# Varying a nanobody against the sulfur carrier protein ThiS

The starting design is a 126-residue nanobody (VHH) directed at bacterial ThiS, a small sulfur carrier in thiamine biosynthesis. All structures and outcomes here are computed, with no assay behind them.

Target sequence: MPTLVLNGEPHPFTPGTTVGALVASLGLDPRQVAVERNREIVPRATYDQTELVDGDRLEVVTFVGGG

Starting design: QVQLQESGGGLVQAGGSLRLSCAASGGASRLGAMAWFRQAPGKAREFAAGIDFIDETIDYEDSVKGRFTISRDNAKNTMYLQMNSLKPEDTAVYYCAARDMYGPGILTDPDEVDYWGKGTQVTVSS

This is the structural model for those sequences.
Amino acid sequence: MPTLVLNGEPHPFTPGTTVGALVASLGLDPRQVAVERNREIVPRATYDQTELVDGDRLEVVTFVGGG
Amino acid sequence: QVQLQESGGGLVQAGGSLRLSCAASGGASRLGAMAWFRQAPGKAREFAAGIDFIDETIDYEDSVKGRFTISRDNAKNTMYLQMNSLKPEDTAVYYCAARDMYGPGILTDPDEVDYWGKGTQVTVSS
């Protein structure tokens, strides 16, 4: 089973899942988050084309201040 | 901790060019935006140019549009400012600024800056 590290915690995922699908599965609005994958910012425009890979390290953060 | 190191400042004649660099280290991969601010003698530190890495947008203060170009090295956490057609009013200390990935948009407000460099002097003579 492929597994990534999401915000420091193991997170199993279905092969073929994109960054965009992951953000949606967390109940988050992609316009209100930032994603770092393997120590690089993932541009928002590429979320739906960026496939997750076993062992990926992701940080997903929401913008603070209600904004 | 994130550290920003500017370089490339100096003395140049009006009409000349300089290229500033800002190297980010110590966790810089988590930066969502970077910008150049400048502070002329006796004035407030003000936005000059900025780049947002999340939405991939760039903006400039009006007085530098068409003369300054901000860019970044995709393989490094280094931001550049190419300054062409320099004028004496461009004389200032130029500061690299950065914000963590917790905020959206171009980094134009100094109160939103999480990390400042120490600054590099640019002097444009007549």
């Amino acid at each position: 089973m492929p597994t990534l590290v999401l915000n420091g915690e193991p997170h199993p995922f279905t092969p073929g899942t994109t960054v965009g699908a992951l953000v949606a599965s967390l109940g988050l609005d992609p316009r209100q988050v930032a994603v770092e994958r393997n120590r690089e910012i993932v541009p928002r425009a590429t979320y739906d084309q960026t496939e997750l890979v076993d062992g990926d390290r992701l940080e997903v953060v929401t913008f603070v201040g209600g904004g | 901790q994130v550290q920003l190191q500017e370089s490339g400042g100096g003395l140049v004649q009006a009409g000349g060019s300089l290229r500033l660099s800002c190297a980010a280290s110590g966790g810089a991969s988590r930066l969502g935006a970077m910008a150049w601010f400048r502070q002329a003698p006796g004035k407030a530190r003000e936005f000059a140019a900025g780049i947002d890495f999340i939405d991939e947008t760039i903006d400039y203060e009006d007085s530098v549009k068409g003369r300054f170009t901000i860019s970044r090295d995709n393989a490094k956490n280094t931001m550049y400012l190419q300054m062409n057609s320099l004028k004496p009013e461009d004389t200032a200390v130029y500061y690299c600024a950065a914000r963590d990935m917790y905020g959206p948009g171009i980094l134009t407000d100094p109160d939103e800056v999480d990390y400042w460099g120490k600054g590099t002097q640019v002097t444009v003579s007549s």

Numbering runs sequentially along each chain, not by an antibody scheme. In CDR1, Ser29 and Arg30 meet the target's charged Glu36, Arg39 and Glu59. In CDR2, Ile54, Asp55 and Glu56 sit by target Ala34, Pro43, Arg44 and Phe63. In CDR3, Met101, Tyr102 and Pro104 cover a largely hydrophobic strand surface and neighboring loops. Each variant is compared with the parent sequence, the best design up to that point.

## 1. R30Y

Binder Arg30 forms a salt bridge with target Glu59. As a result of R30Y, much predicted affinity is lost. The variant has no reliable pose, plausibly because neutral tyrosine cannot replace the charge pairing.

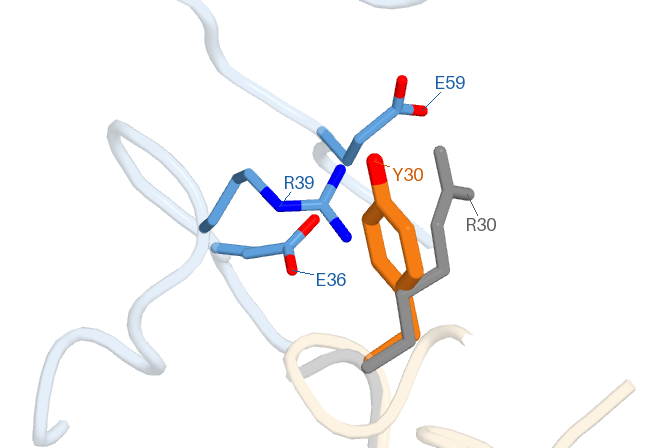
R30Y laid onto the parent's pose near Glu36, Arg39 and Glu59, with the old side chain gray, the new one orange and target residues blue. Only one of the repeated predictions is pictured each time, with dashes for its possible hydrogen bonds; only those that persist from model to model count as bonds in the text.

## 2. Y102F

Binder Tyr102 rests against target Val61. After Y102F, the binder is predicted to bind about as before. Phenylalanine keeps that contact, suggesting the hydroxyl adds little. The parent sequence stays.

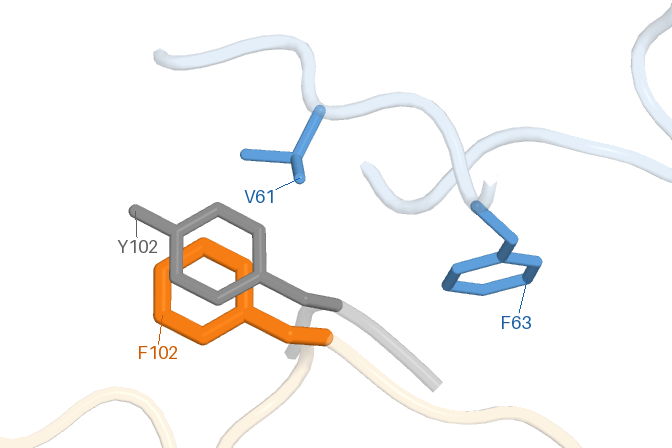
Y102F with target Val61 and Phe63.

## 3. S29K

Binder Ser29 hydrogen-bonds to target Glu36 and lies against Arg39. Predicted binding after S29K is about the same. Lysine keeps the Arg39 contact but loses the hydrogen bond, perhaps offset by general attraction to nearby glutamates. It is not adopted.

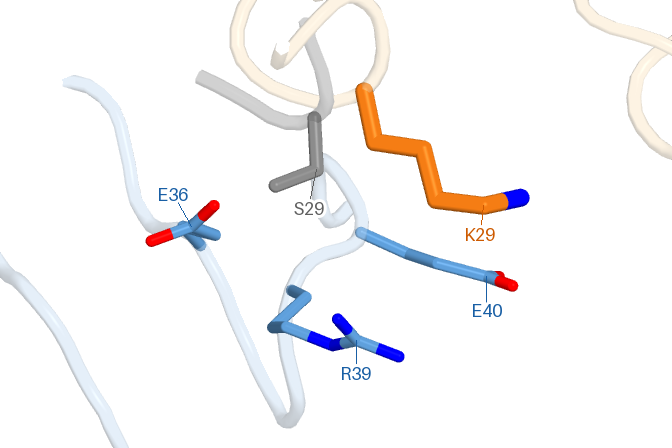
S29K with target Glu36, Arg39 and Glu40.

## 4. E56M

Binder Glu56 leans on target Pro43. E56M weakens predicted binding. No convincing pose emerges, although methionine could in principle cover a proline, so the contacts leave the loss unexplained.

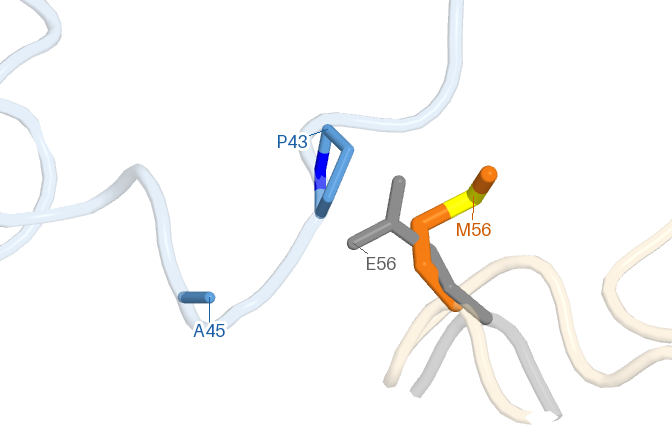
E56M with target Pro43 and Ala45.

## 5. I54W

Binder Ile54 fits against target Ala34 and Phe63, and its backbone hydrogen-bonds to that of Arg44. As a result of I54W, predicted affinity falls sharply. The binder's placement becomes uncertain, probably because the indole is too large for this space.

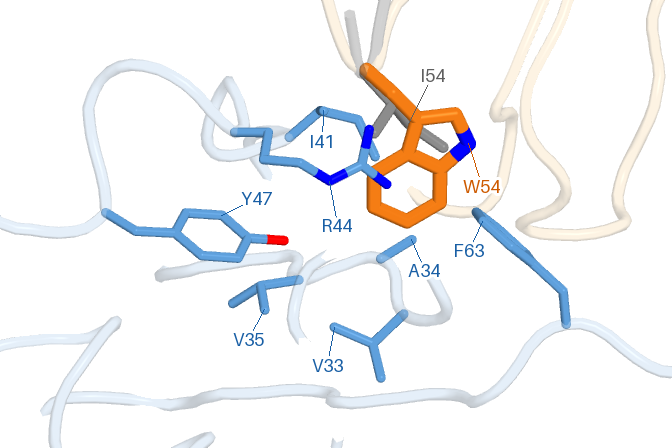
I54W laid onto the parent's pose near target Ala34, Ile41, Arg44 and Phe63.

## 6. S29H

Binder Ser29 still touches target Glu36 and Arg39. After S29H, the binder is predicted to bind tighter. Histidine packs against and hydrogen-bonds to both. Its ring can donate and accept hydrogen bonds, which may suit this mixed-charge patch. This variant becomes the parent sequence.

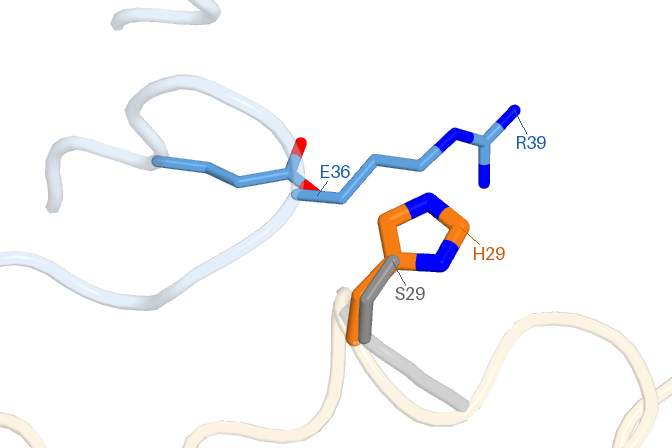
S29H with target Glu36 and Arg39.

## 7. Y102R

Binder Tyr102 lies on target Val61, with Gly103 next along the loop. Predicted binding after Y102R is weaker. The model finds no dependable pose. In this loop, a flexible, charged chain may cover the valine less well than a ring.

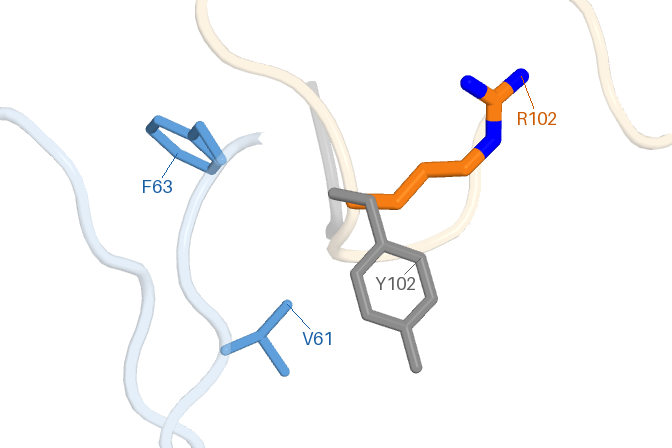
Y102R with target Val61 and Phe63.

## 8. I54F

Binder Ile54 contacts target Ala34 and Phe63 and the Arg44 backbone. I54F greatly weakens predicted binding. As with tryptophan, the pose is unresolved. Both replacements are hydrophobic, so the site seems to need isoleucine's compact shape.

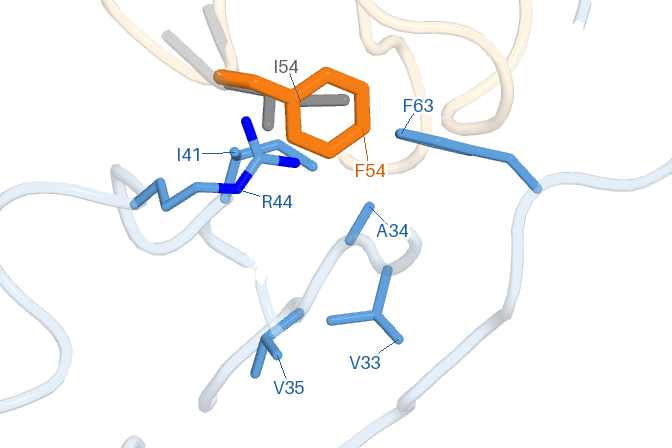
I54F laid onto the parent's pose near target Ala34, Ile41, Arg44 and Phe63.

## 9. E56D

Binder Glu56 rests on target Pro43. As a result of E56D, predicted affinity is lost. The shorter aspartate only grazes the proline. Taken with the methionine variant, this suggests that both reach and the carboxylate matter.

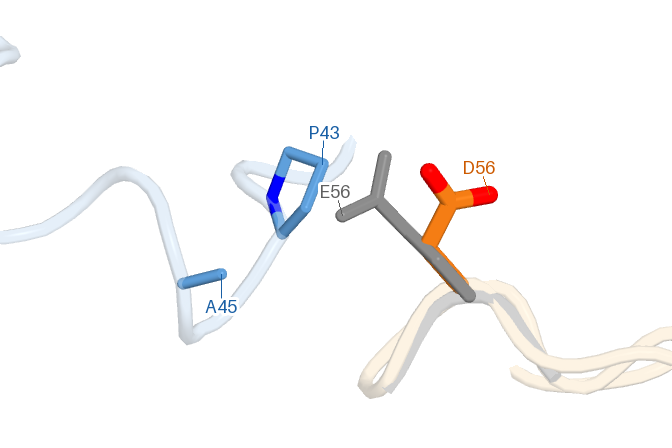
E56D with target Pro43 and Ala45.

## 10. Y102V

Binder Tyr102 covers target Val61. After Y102V, the binder is expected to bind more loosely. Val102 makes a backbone hydrogen bond with target Val64 but gives up Val61, and binder Met101 loses target Val35. Valine is probably too short to maintain the packing.

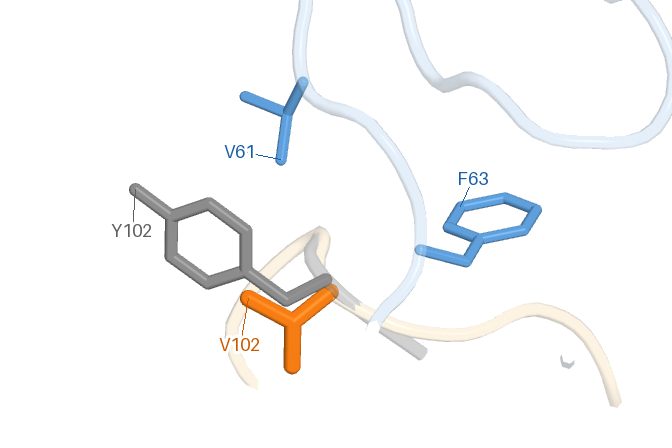
Y102V with target Val61 and Phe63.

## 11. G103Y

Binder Gly103, in CDR3, only brushes target Phe63. Predicted binding after G103Y is stronger. Tyrosine lies against target Val64, adding hydrophobic contact where there was no side chain, and replacing glycine may also stiffen the loop. This variant becomes the parent sequence.

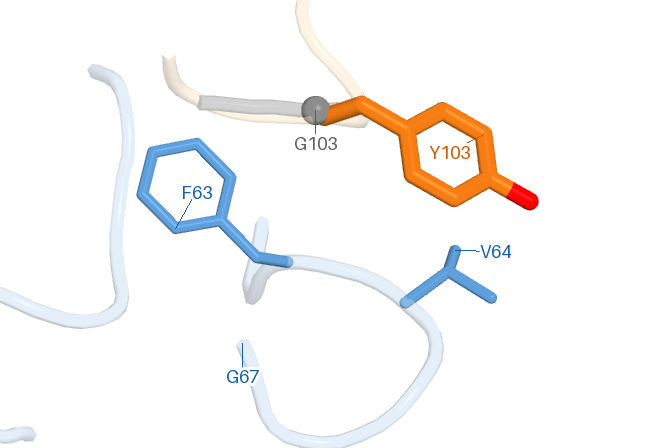
G103Y with target Phe63, Val64 and Gly67.

## 12. H29D

Binder His29 packs against and hydrogen-bonds to target Glu36 and Arg39. H29D severely weakens predicted binding. No trustworthy pose remains. Serine and lysine were tolerated here, so repulsion from target Glu36 and Glu40 is a likelier cause than the missing ring alone.

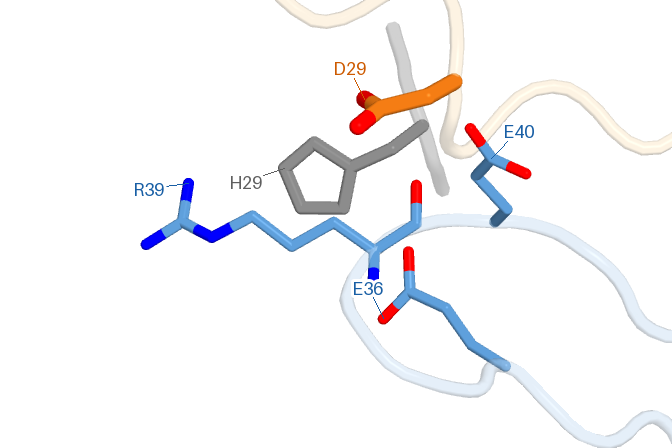
H29D with target Glu36, Arg39 and Glu40.

## 13. Y102R

Binder Tyr102, now beside Tyr103, contacts target Val61 and makes a backbone hydrogen bond with Val64. As a result of Y102R, much predicted affinity is gained. Arginine keeps both interactions and also packs against Val64, although binder Arg30 loses a salt bridge it had with target Glu36 in the parent.

The same replacement fared badly in variant 7, whose parent differed only in having Gly103. Tyr103 may hold the loop so that arginine's aliphatic stem can lie across both valines. This variant becomes the parent sequence.

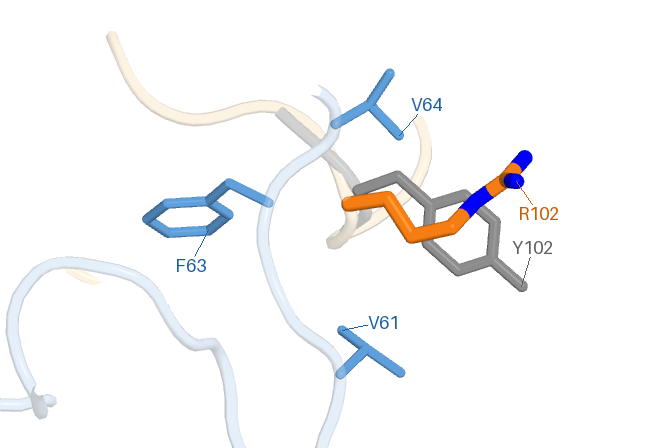
Y102R with target Val61, Phe63 and Val64.

## 14. L31V + R102F

Binder Leu31, in CDR1, skims target Ile41, while Arg102 covers Val61 and Val64 and bonds to the Val64 backbone. After L31V + R102F, the binder is predicted to bind more loosely. The new residues keep the same partners, so the contacts do not explain the drop, and neither replacement can be singled out.

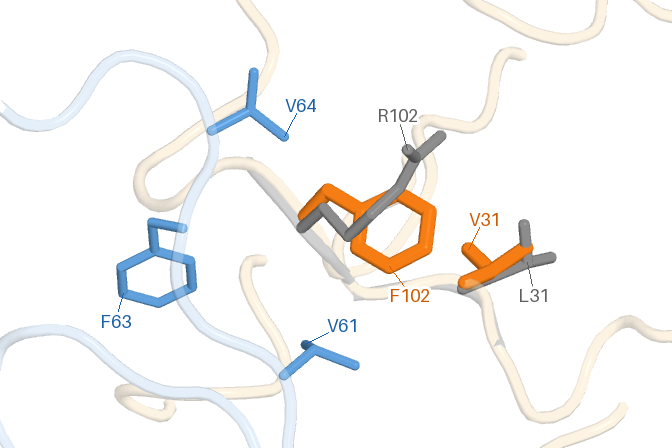
L31V + R102F, with target Val61, Phe63 and Val64.

## 15. D55E + M101I

Binder Asp55 forms a salt bridge with target Arg44, and Met101 spreads over target Ala34, Val35, Glu36, Ile41 and Val61. Predicted binding after D55E + M101I is much weaker. Glu55 keeps the salt bridge and adds packing against Arg44, while Ile101 retains only Ala34 and Ile41. The shorter, branched isoleucine is the more likely cause, though neither replacement is tested alone.

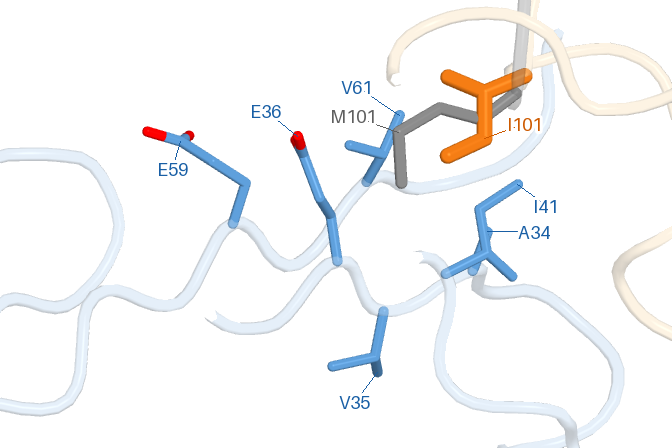
M101I with target Ala34, Val35, Glu36, Ile41 and Val61.

## 16. L107P

Binder Leu107, in CDR3, has no lasting contact with the target. L107P weakens predicted binding. Proline makes no steady contact either, yet the binder loses its Asp55 salt bridge to target Arg44 and its Met101 contact with Val35. His29 regains a hydrogen bond to target Glu36. Proline's backbone constraint may reshape CDR3 and shift the interface.

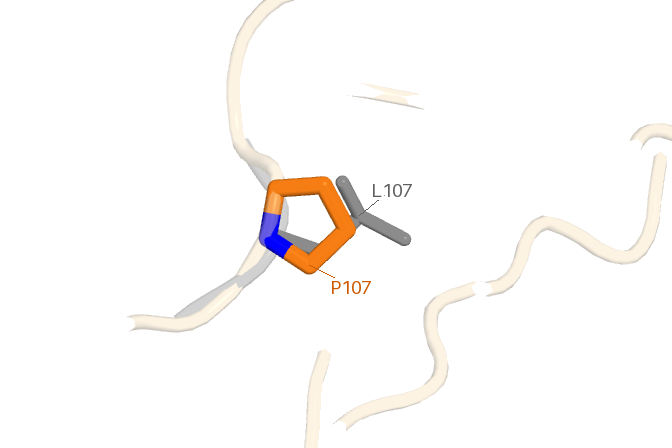
L107P, with no target residue close enough to draw.

## 17. H29W + T57I

In the parent sequence, His29 lies against target Glu36 and Arg39 and hydrogen-bonds to Arg39, while Thr57 in CDR2 makes no steady contact. As a result of H29W + T57I, predicted affinity is gained. Trp29 packs against both residues without the hydrogen bond, and Ile57 stays off the interface. The broad indole may cover the patch better, but the credit cannot be divided. Both replacements enter the parent sequence.

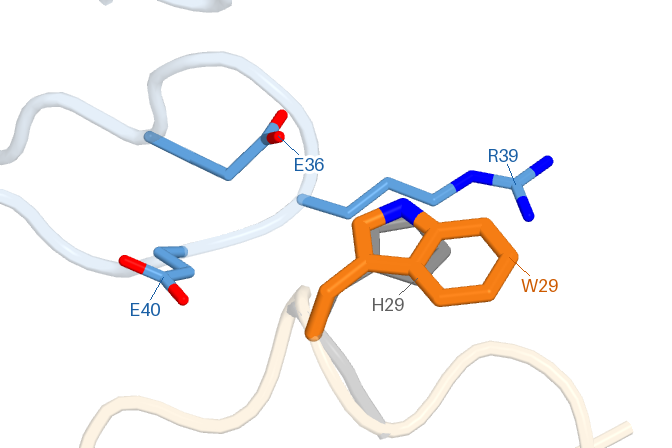
H29W with target Glu36, Arg39 and Glu40.

## 18. L31P

Binder Leu31 lightly touches target Ile41. After L31P, the binder is expected to bind more loosely. Proline keeps that faint contact, and binder Arg30 gains a hydrogen bond to the target's Arg39 backbone. However, Trp29 leaves target Glu36 and Arg39, and Met101 leaves Val35, suggesting that proline distorts CDR1.

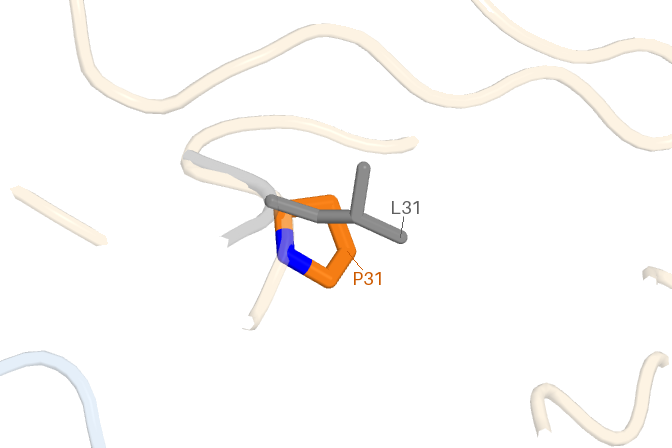
L31P, with no target residue close enough to draw.

## 19. D55S

Binder Asp55 pairs with target Arg44. Predicted binding after D55S is far weaker. The complex has no well-defined pose, probably because neutral serine cannot supply the anchoring salt bridge.

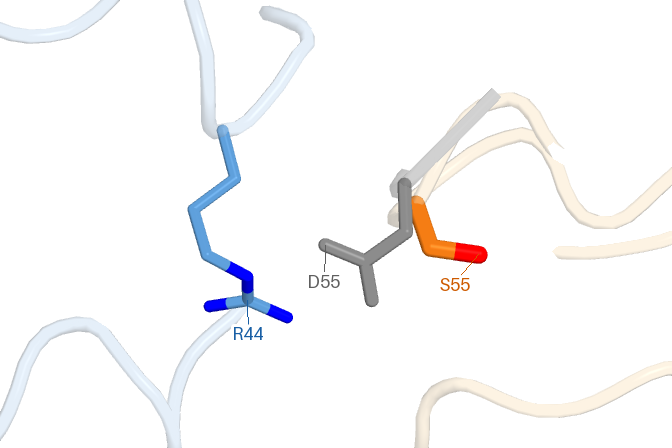
D55S laid onto the parent's pose near target Arg44.

## The best design

Variant 17 is the best overall, carrying S29W + T57I + Y102R + G103Y relative to the start. It is predicted to bind far better, and its interface is modelled with confidence. Binder Phe53 now also touches target Ile41, and framework Lys76 forms a salt bridge with target Glu40.

Final design: QVQLQESGGGLVQAGGSLRLSCAASGGAWRLGAMAWFRQAPGKAREFAAGIDFIDEIIDYEDSVKGRFTISRDNAKNTMYLQMNSLKPEDTAVYYCAARDMRYPGILTDPDEVDYWGKGTQVTVSS

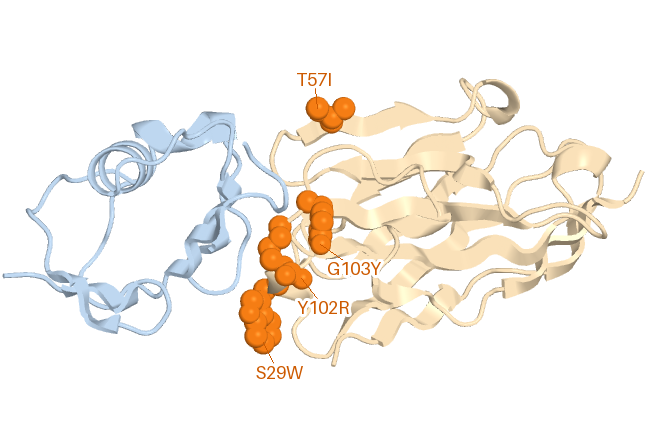
The final complex, with the target pale blue, the binder pale orange and side chains that differ from the start as orange spheres.

## What ThiS wants from a binder

The predictions favor close cover of the target's hydrophobic surface. Binder Met101 offers a long, unbranched chain across Ala34, Val35, Ile41 and Val61, and several poorer variants lose its Val35 contact. Compact Ile54 suits Ala34 and Phe63, with Pro104 also on Phe63. Tyr103 and Arg102 cover Val61 and Val64, but arginine is favored only with that tyrosine in place.

Around this core, the predictions favor an acid at binder position 55 for target Arg44, glutamate at 56 against Pro43, and a ring at 29 over Glu36 and Arg39: histidine, or tryptophan as tested together with Ile57. Arg30 is worth keeping, although it makes no steady contact in the final model and was tested only against tyrosine in the starting design.

The predictions disfavor aromatics at binder position 54, aspartate at 29, serine at 55, methionine or aspartate at 56, and valine at 102. They also disfavor proline at 31 or 107, where a residue with little target contact can still unsettle those that carry the interface.